User: How does a small protein grip a site that combines an exposed strand edge, which needs backbone hydrogen bonds, with greasy and charged side chains? The target is a YchJ-like middle NTF2-like domain-containing protein from Crenothrix polyspora.

Target: MTACYCGSGQAFAECCEPYHLSQKQAGTAEVLMRSRYSAFVLENEMYLLTTWDEAKRPLSLDFAKDGVTWQRLEIIRCNKGREVHSQGTVEFKAYYQQDSQHFVLHEISRFSKKQGVWRYIDGAVKVSSVSVAKS

Starting minibinder: MARILGIIEDDDLLALAVEEEDGTVDLTFFPSRSQMLSYARSEYGFSPEEVLSVANQEEVREEARRALRVIGLEEQYRRARRQ

This is the structural model for those sequences.
């Protein structure tokens, strides 16, 4: 049993995997964000592209060229994005390693619901290199 | 005391690179110059003159493109800047 990559504390099979398998649709922006993060970890391009706003969707994602290992997700706050809303934002930090260097992606991601389906639009992005303090 | 490492301002990107006192490097992306200048003042206390006087550096540009590719936003920033 694999713990979910999104850090929810649930097993992946009971958390994000049902969305990847098209067994469920995300009912909130936060759920969509968590499932998209797990998709980045698993390099699930199809899920990422189909949950992306059609006007903002990239043609493809190239996971192999960048050599990214995702380490942790921290949800900071959500604004709107509940089932009753049609728009919302999720502010998060995602920690990753690339070329043996540690980074923090800090993003405020925008989401919209159209015809009952939440999609990612884009985000305000800051990336920081994380220094390891000597003890 | 934070210091500016460089800015990137071209058709594809608008970004600010800053080194914090502890050696952390922050790379922040913006849709406009005015937002970048406002952010630099509010977050770090840099004046517009300090920010705009820093020359672009290829290492900062490459790091910015790599970061945007990680999350699939490189094309969106390119298109937004051109409009």
């Amino acid at each position: 049993m694999t713990a979910c990559y999104c850090g929810s504390g649930q097993a992946f099979a009971e958390c994000c995997e049902p969305y990847h398998l098209s067994q469920k649709q995300a009912g909130t922006a936060e759920v969509l964000m968590r499932s998209r993060y797990s998709a980045f970890v698993l390099e699930n391009e199809m899920y990422l592209l189909t949950t992306w706003d059609e006007a903002k969707r990239p043609l493809s994602l190239d996971f192999a060229k960048d050599g990214v290992t995702w380490q942790r997700l921290e949800i900071i706050r959500c604004n709107k994005g509940r089932e009753v809303h049609s728009q919302g934002t999720v502010e998060f930090k995602a920690y990753y390693q690339q070329d043996s260097q540690h980074f923090v992606l800090h993003e405020i991601s925008r989401f919209s619901k159209k015809q009952g389906v939440w999609r990612y639009i884009d985000g305000a992005v800051k990336v920081s290199s994380v220094s390891v303090a000597k003890s | 005391m934070a210091r500016i490492l460089g800015i990137i301002e071209d058709d594809d990107l608008l970004a600010l690179a800053v080194e914090e006192e502890d050696g952390t490097v922050d790379l922040t992306f913006f849709p406009s110059r005015s937002q970048m200048l406002s952010y630099a003042r509010s977050e770090y206390g840099f004046s517009p003159e300090e920010v705009l006087s820093v020359a672009n550096q290829e290492e900062v540009r490459e790091e910015a493109r790599r970061a945007l590719r990680v999350i699939g936003l490189e094309e969106q920033y390119r298109r937004a800047r051109r409009q």

Advisor: The binder pairs its third strand with the target strand running from Val125 to Ser129, and rests its third and fourth helices on nearby side chains. All structures and changes in binding here are computed, not measured. Each design is built from, and compared with, the best design so far.

User: Take R66F+G72R. Binder Arg66 touches target Gln98 and forms a salt bridge with target Asp99; binder Gly72 grazes target Trp52, Pro58 and Leu61. True or false: this strengthens predicted binding.

Advisor: False; predicted binding gets far weaker, and no reliable pose emerges. Losing the salt bridge or crowding the glycine's loop could be responsible.

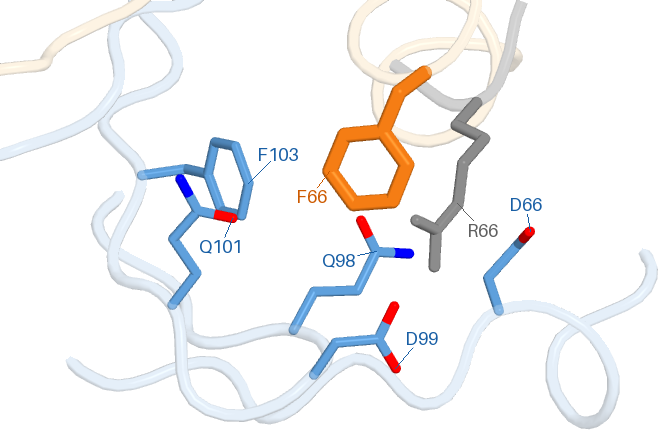
R66F, overlaid on the earlier pose near target Gln98 and Asp99, with the old side chain gray, the new orange and target residues blue. Each close-up shows one of several predicted models, with close polar atoms joined by dashes; the discussion ignores those that don't recur across predictions.

User: In D12Y+F29L+I71T, binder Asp12 has no steady contact, Phe29 pairs with and touches target Val125, and binder Ile71 meets target Leu105 and Val125. Would you expect a looser hold?

Advisor: No, the predicted hold tightens, and these edits carry forward. Binder Leu29 and Thr71 keep the same partners, while Tyr12 makes no lasting contact. Smaller side chains may fit better around target Val125, but no edit can be credited alone.

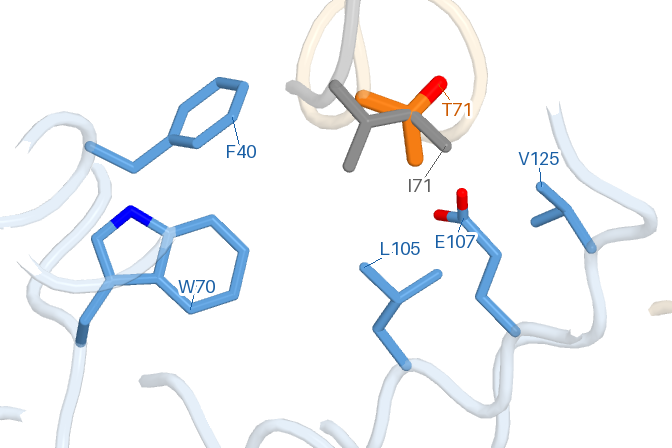
I71T beside target Leu105, Glu107 and Val125.

User: Binder Val25 pairs with the backbone of target Ser129, and binder Arg69 forms a salt bridge with target Asp66. Good or bad for binding: V25Y+R69N?

Advisor: Very bad, in the prediction. Binder Tyr25 keeps the backbone bond, but Asn69 only brushes target Asp62. The lost charge pair or the bulky tyrosine may be the cost.

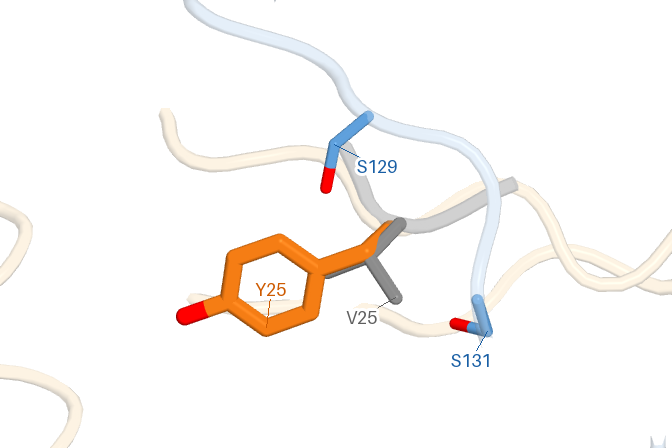
V25Y near target Ser129 and Ser131.

User: Binder Leu29 lies against target Val125, binder Val70 against target Trp70 and Tyr96, and binder Tyr77 hydrogen-bonds to the target's Gly123 backbone. True or false: L29F+V70A+Y77F strengthens binding.

Advisor: False; computed binding is much weaker, with no dependable pose. The starting binder accommodates Phe29, so suspicion falls on reduced packing at 70 or the missing hydroxyl at 77.

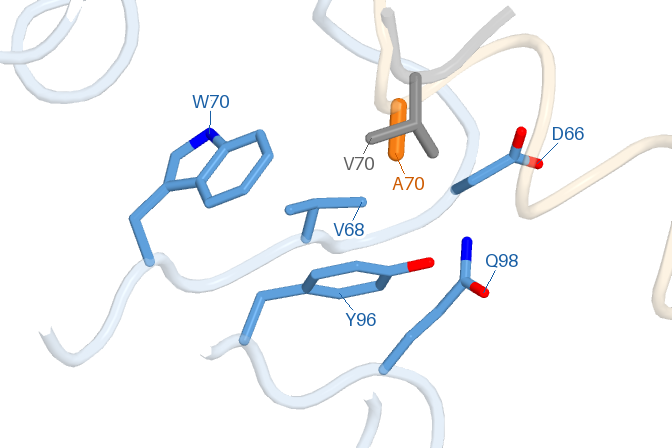
V70A near target Val68, Trp70 and Tyr96.

User: Binder Val25 and Tyr77 bond to the target backbone, and binder Gln76 rests on target Asp122. Would you expect V25I+Q76R+Y77R to loosen the hold?

Advisor: Yes, the modelled hold loosens greatly, leaving the placement uncertain. Adjacent arginines may repel each other or fit poorly here.

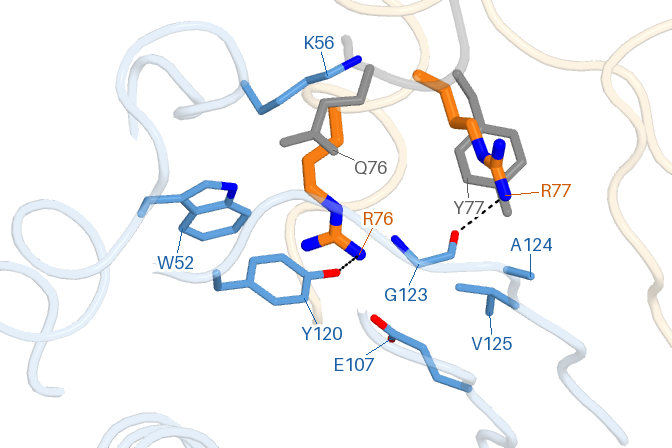
Q76R and Y77R near target Trp52, Lys56 and Gly123.

User: Binder Ala67 touches target Val127, binder Thr71 meets target Leu105 and Val125, and binder Glu75 skims target Leu59. Good or bad: A67G+T71M+E75Q?

Advisor: Bad; predicted binding falls sharply, without a trustworthy pose. Glycine may destabilize the helix, and methionine may overfill threonine's space.

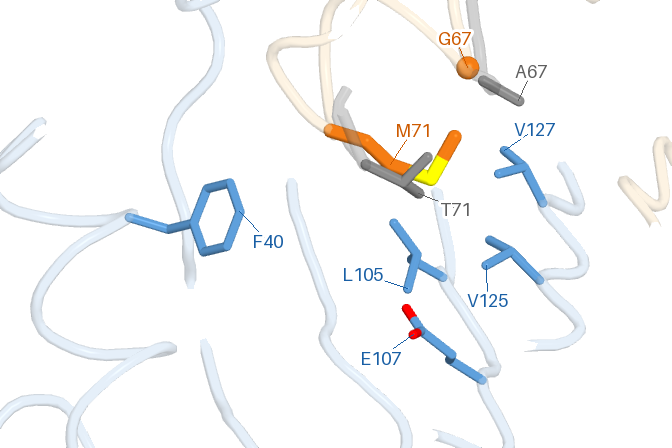
T71M and A67G near target Leu105, Val125 and Val127.

User: Binder Arg66 now only grazes target Asp66 and Gln98, while binder Arg69 pairs with that aspartate. True or false: R66Q+R69P improves binding.

Advisor: False; it is predicted to be far weaker, and the pose is unresolved. Proline lacks the backbone hydrogen a helix needs, so it plausibly disrupts the third helix.

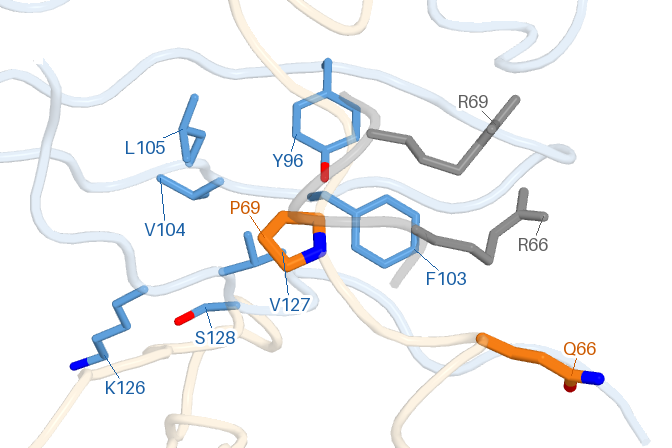
R69P and R66Q, overlaid on the earlier pose, with target Tyr96, Phe103 and Val127.

User: V70F+T71M+Q76D changes the binder residues touching target Trp70 and Tyr96, Leu105 and Val125, and Asp122, respectively. Would you expect the hold to loosen?

Advisor: Yes, drastically in the model, with no clear pose. Two larger side chains may crowd the interface, and the new aspartate may repel target Asp122.

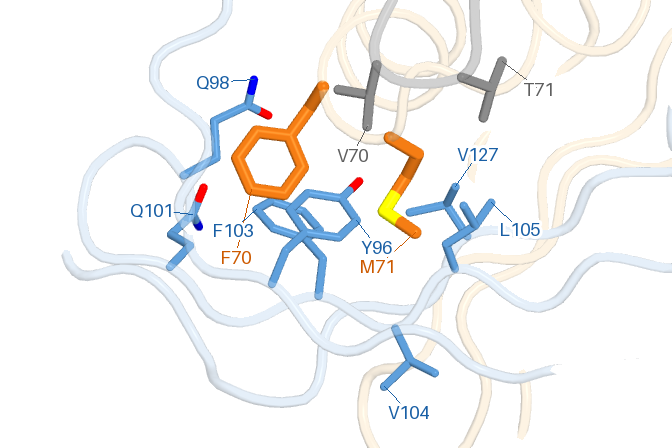
T71M and V70F, overlaid on the earlier pose, with target Tyr96, Phe103 and Leu105.

User: Binder Gln76 still leans on target Asp122, and binder Tyr77 bonds to target Gly123. Good or bad: Q76K+Y77I?

Advisor: Bad, by a wide predicted margin, and the binder cannot be placed reliably. Isoleucine's side chain cannot hydrogen-bond, which may outweigh any attraction between lysine and aspartate.

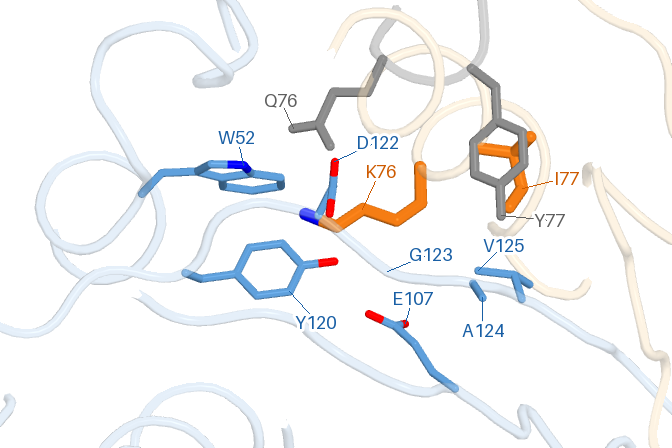
Q76K and Y77I, overlaid on the earlier pose, with target Asp122 and Gly123.

User: Binder Leu27 and Leu29 pair with target Val127 and Val125. True or false: L27F+L29V strengthens binding.

Advisor: False; expected binding drops steeply, and no convincing pose appears. Both replacements can make backbone bonds, so side-chain shape is the likelier problem.

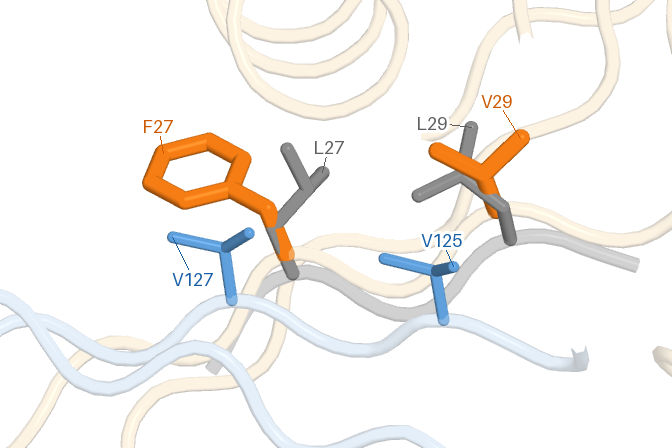
L27F and L29V opposite target Val125 and Val127.

User: Binder Asp26 touches target Lys126 and bonds to Ser128. Binder Leu27 pairs with target Val127, and binder Leu73 sits against target Tyr120 and Asp122. Would D26L+L27N+L73F loosen the hold?

Advisor: Yes, the predicted hold is far looser, its geometry uncertain. Reversing the strand's polar and greasy pattern could hurt, as could a bulky ring at 73.

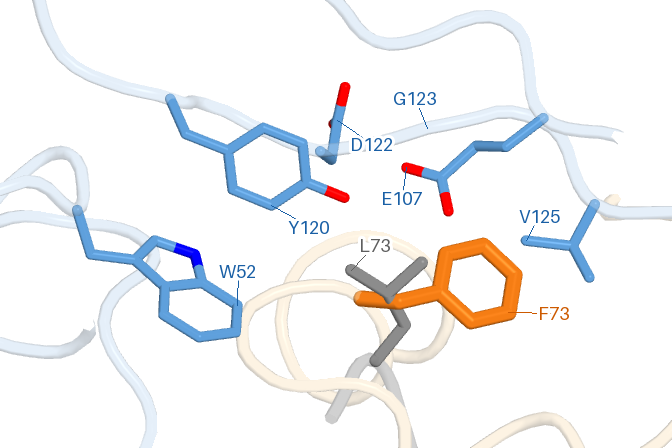
L73F, overlaid on the earlier pose, with target Trp52, Tyr120 and Asp122.

User: Binder Ala67 contacts target Val127, and binder Gln76 contacts target Asp122. Good or bad: A67S+Q76R?

Advisor: Very bad for computed binding, with no settled pose. A hydroxyl may be unwelcome against valine, or arginine may be too large for its spot.

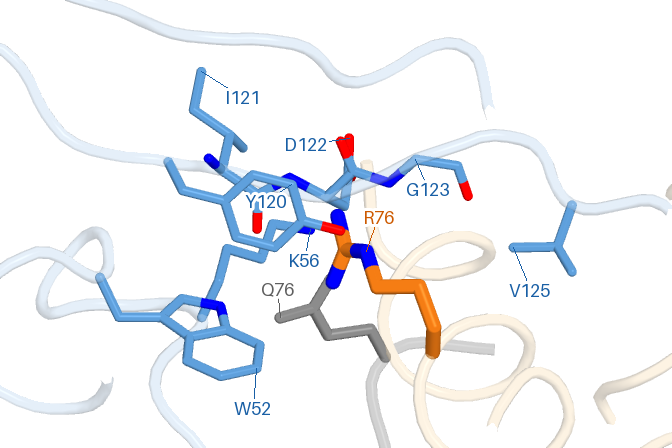
Q76R, overlaid on the earlier pose, with target Trp52, Lys56 and Asp122.

User: Binder Pro31 and Ala55 sit in loops without steady target contacts. True or false: P31K+A55G strengthens binding.

Advisor: True, predicted binding improves greatly, making this the best design so far. Binder Lys31 forms a salt bridge with target Asp122, while binder Gly55 has no regular partner. The new charge pair is the likely reason, although altered loop flexibility could contribute.

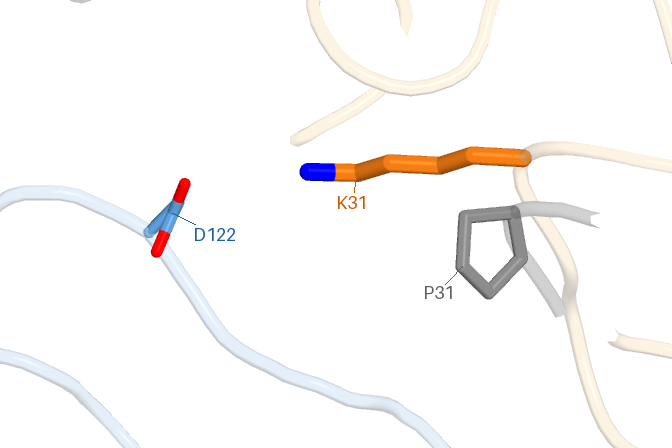
P31K with target Asp122.

User: Binder Asp26 contacts target Lys126 and Ser128. Binder Gln76 now bonds to the target backbone at Lys56 and Ile121, and touches target Lys56 and Asp122. Would you expect D26T+Q76R to loosen the hold?

Advisor: Yes, the computed hold loosens severely. Binder Thr26 keeps its partners and Tyr39 gains a bond to target Lys126, but binder Arg76 shifts onto target Trp52. The binder also loses its Arg69 salt bridge and Leu73 packing, suggesting that the new arginine displaces the helices.

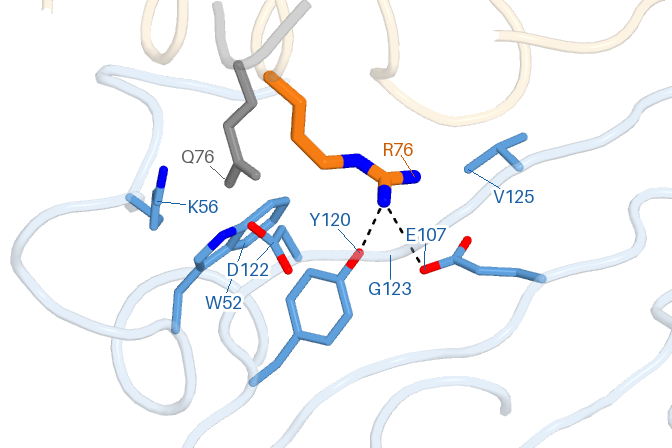
Q76R among target Trp52, Lys56, Tyr120 and Asp122.

User: Binder Leu27 and Leu29 pair with the target strand, and binder Arg69 bridges to target Asp66. Good or bad: L27M+L29I+R69A?

Advisor: Neither; predicted binding is about the same, so the edits are not kept. Strand pairing survives, binder Ala69 scarcely reaches target Asp66, and binder Tyr39 bonds to target Lys126. The salt bridge looks dispensable here, so its loss alone may not explain V25Y+R69N.

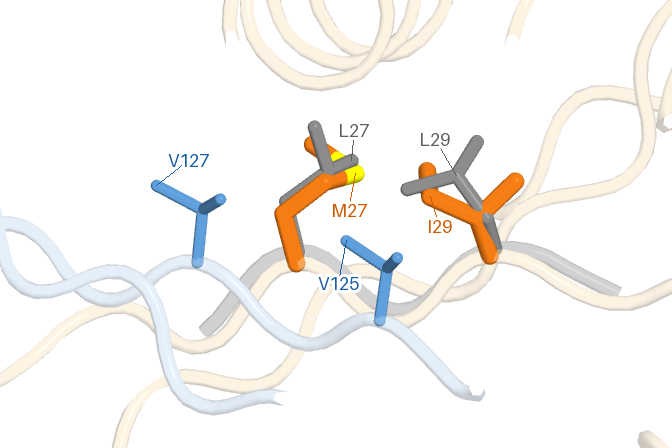
L27M and L29I opposite target Val125 and Val127.

User: Binder Ile8, in the first strand, has no steady target contact; binder Gln76 engages target Lys56, Ile121 and Asp122. True or false: I8A+Q76A strengthens binding.

Advisor: True, modelled binding improves, and both edits carry forward. Binder Ala8 has no lasting partner, Ala76 only brushes target Lys56 and Asp122, and binder Lys31 now lies near the like-charged target Arg110. These contacts do not explain the gain.

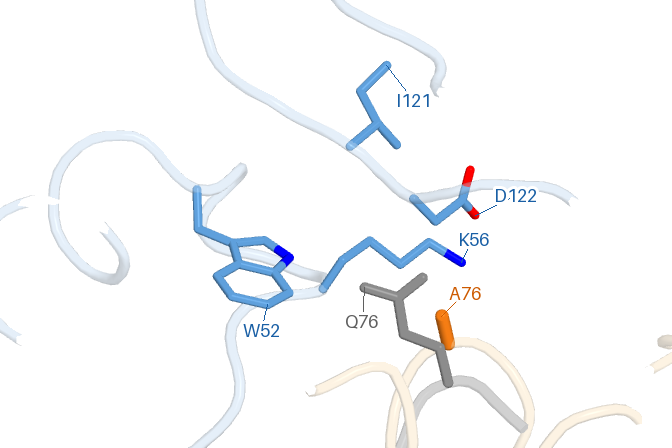
Q76A near target Lys56, Ile121 and Asp122.

User: Binder Leu29 pairs with and touches target Val125; binder Tyr77 bonds to the target backbone at Gly123 and Val125. Would L29M+Y77R loosen the hold?

Advisor: Yes, it is predicted to loosen. Binder Met29 keeps its contacts, but Arg77 retains only the bond to target Gly123, and binder Lys31 loses its salt bridge. Those losses seem to outweigh new contacts, including a bridge from binder Asp26 to target Lys126.

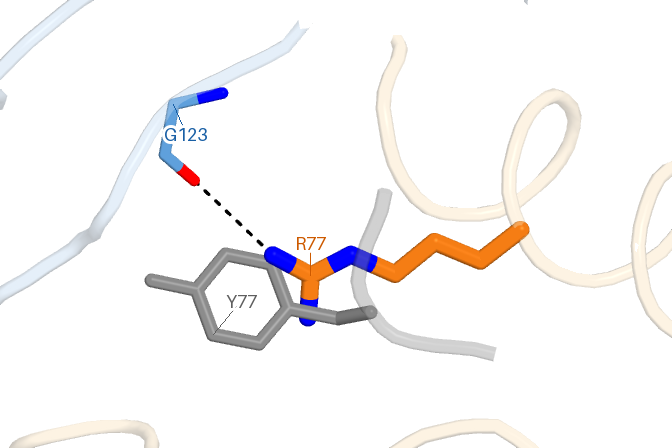
Y77R with target Gly123, the old binder overlaid on the new pose.

User: Binder Val25 pairs with target Ser129, and binder Val70 nestles against target Val68, Trp70 and Tyr96. Good or bad: V25L+V70I?

Advisor: Neither, by the prediction, so the best design so far stands. Binder Leu25 keeps the pairing, and Ile70 trades target Trp70 for Asp66. New polar contacts to target Lys126 may offset lost packing at binder Leu29.

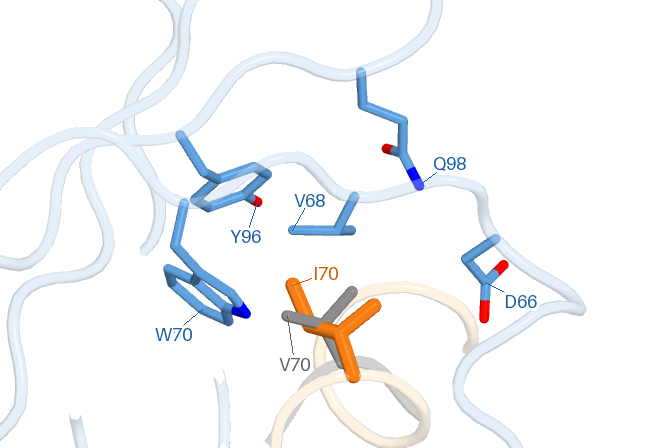
V70I among target Asp66, Val68, Trp70 and Tyr96.

User: Binder Thr24 grazes target Ser128 and Ser129, binder Lys31 bridges to target Asp122 near Lys56 and Arg110, and binder Arg66 touches target Gln98. True or false: T24K+K31L+R66I strengthens binding.

Advisor: False; predicted binding is far weaker. Binder Lys24 and Ile66 make only glancing contacts, Leu31 makes no steady one, and binder Val70 loses target Trp70 and Tyr96. The missing salt bridge and packing probably both matter.

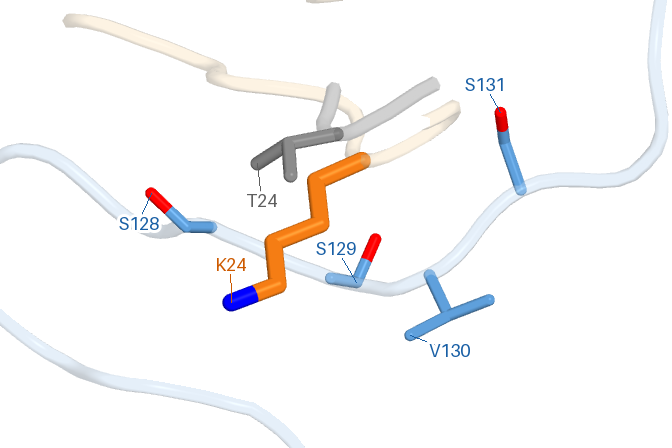
T24K near target Ser128, Ser129, Val130 and Ser131.

User: Which design is best overall?

Advisor: The one carrying I8A+D12Y+F29L+P31K+A55G+I71T+Q76A. It is predicted to bind far better than the start, with a confidently modelled interface.

Its sequence: MARILGIAEDDYLLALAVEEEDGTVDLTLFKSRSQMLSYARSEYGFSPEEVLSVGNQEEVREEARRALRVTGLEEAYRRARRQ

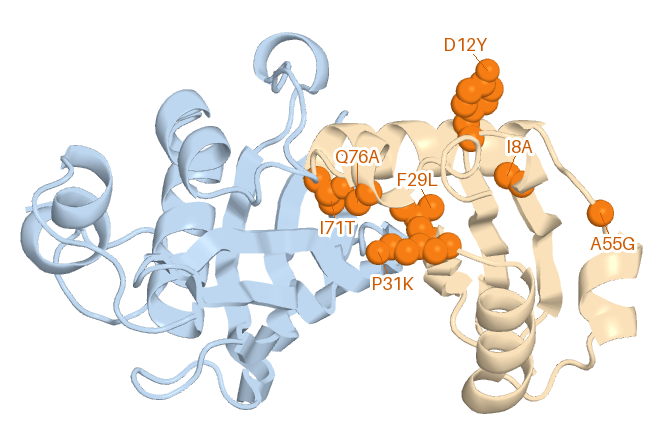
The final complex, with the target pale blue, the binder pale orange and side chains that differ from the start as orange spheres.

User: What does this target want from a binder?

Advisor: The predictions favor a strand whose positions 25, 27 and 29 pair with target Ser129, Val127 and Val125. Greasy, non-aromatic side chains suit these positions, with a small polar residue at binder 26 reaching target Ser128. They also favor lysine at binder 31, opposite target Asp122.

On the helices, they favor compact packing: binder Val70 against target Val68, Trp70 and Tyr96, binder Thr71 against target Leu105, and binder Leu73 against target Tyr120. Alanine suits binder positions 67 and 76, and tyrosine at 77 supplies hydrogen bonds to the target backbone. Binder Arg66 contacts target Gln98, while the salt bridge from binder Arg69 appears less essential.

The predictions argue against proline in the third helix, an aromatic ring at binder 70 or 73, methionine at 71, a charge at 76, and replacing Tyr77. Because every design combines edits, each of these preferences remains an inference.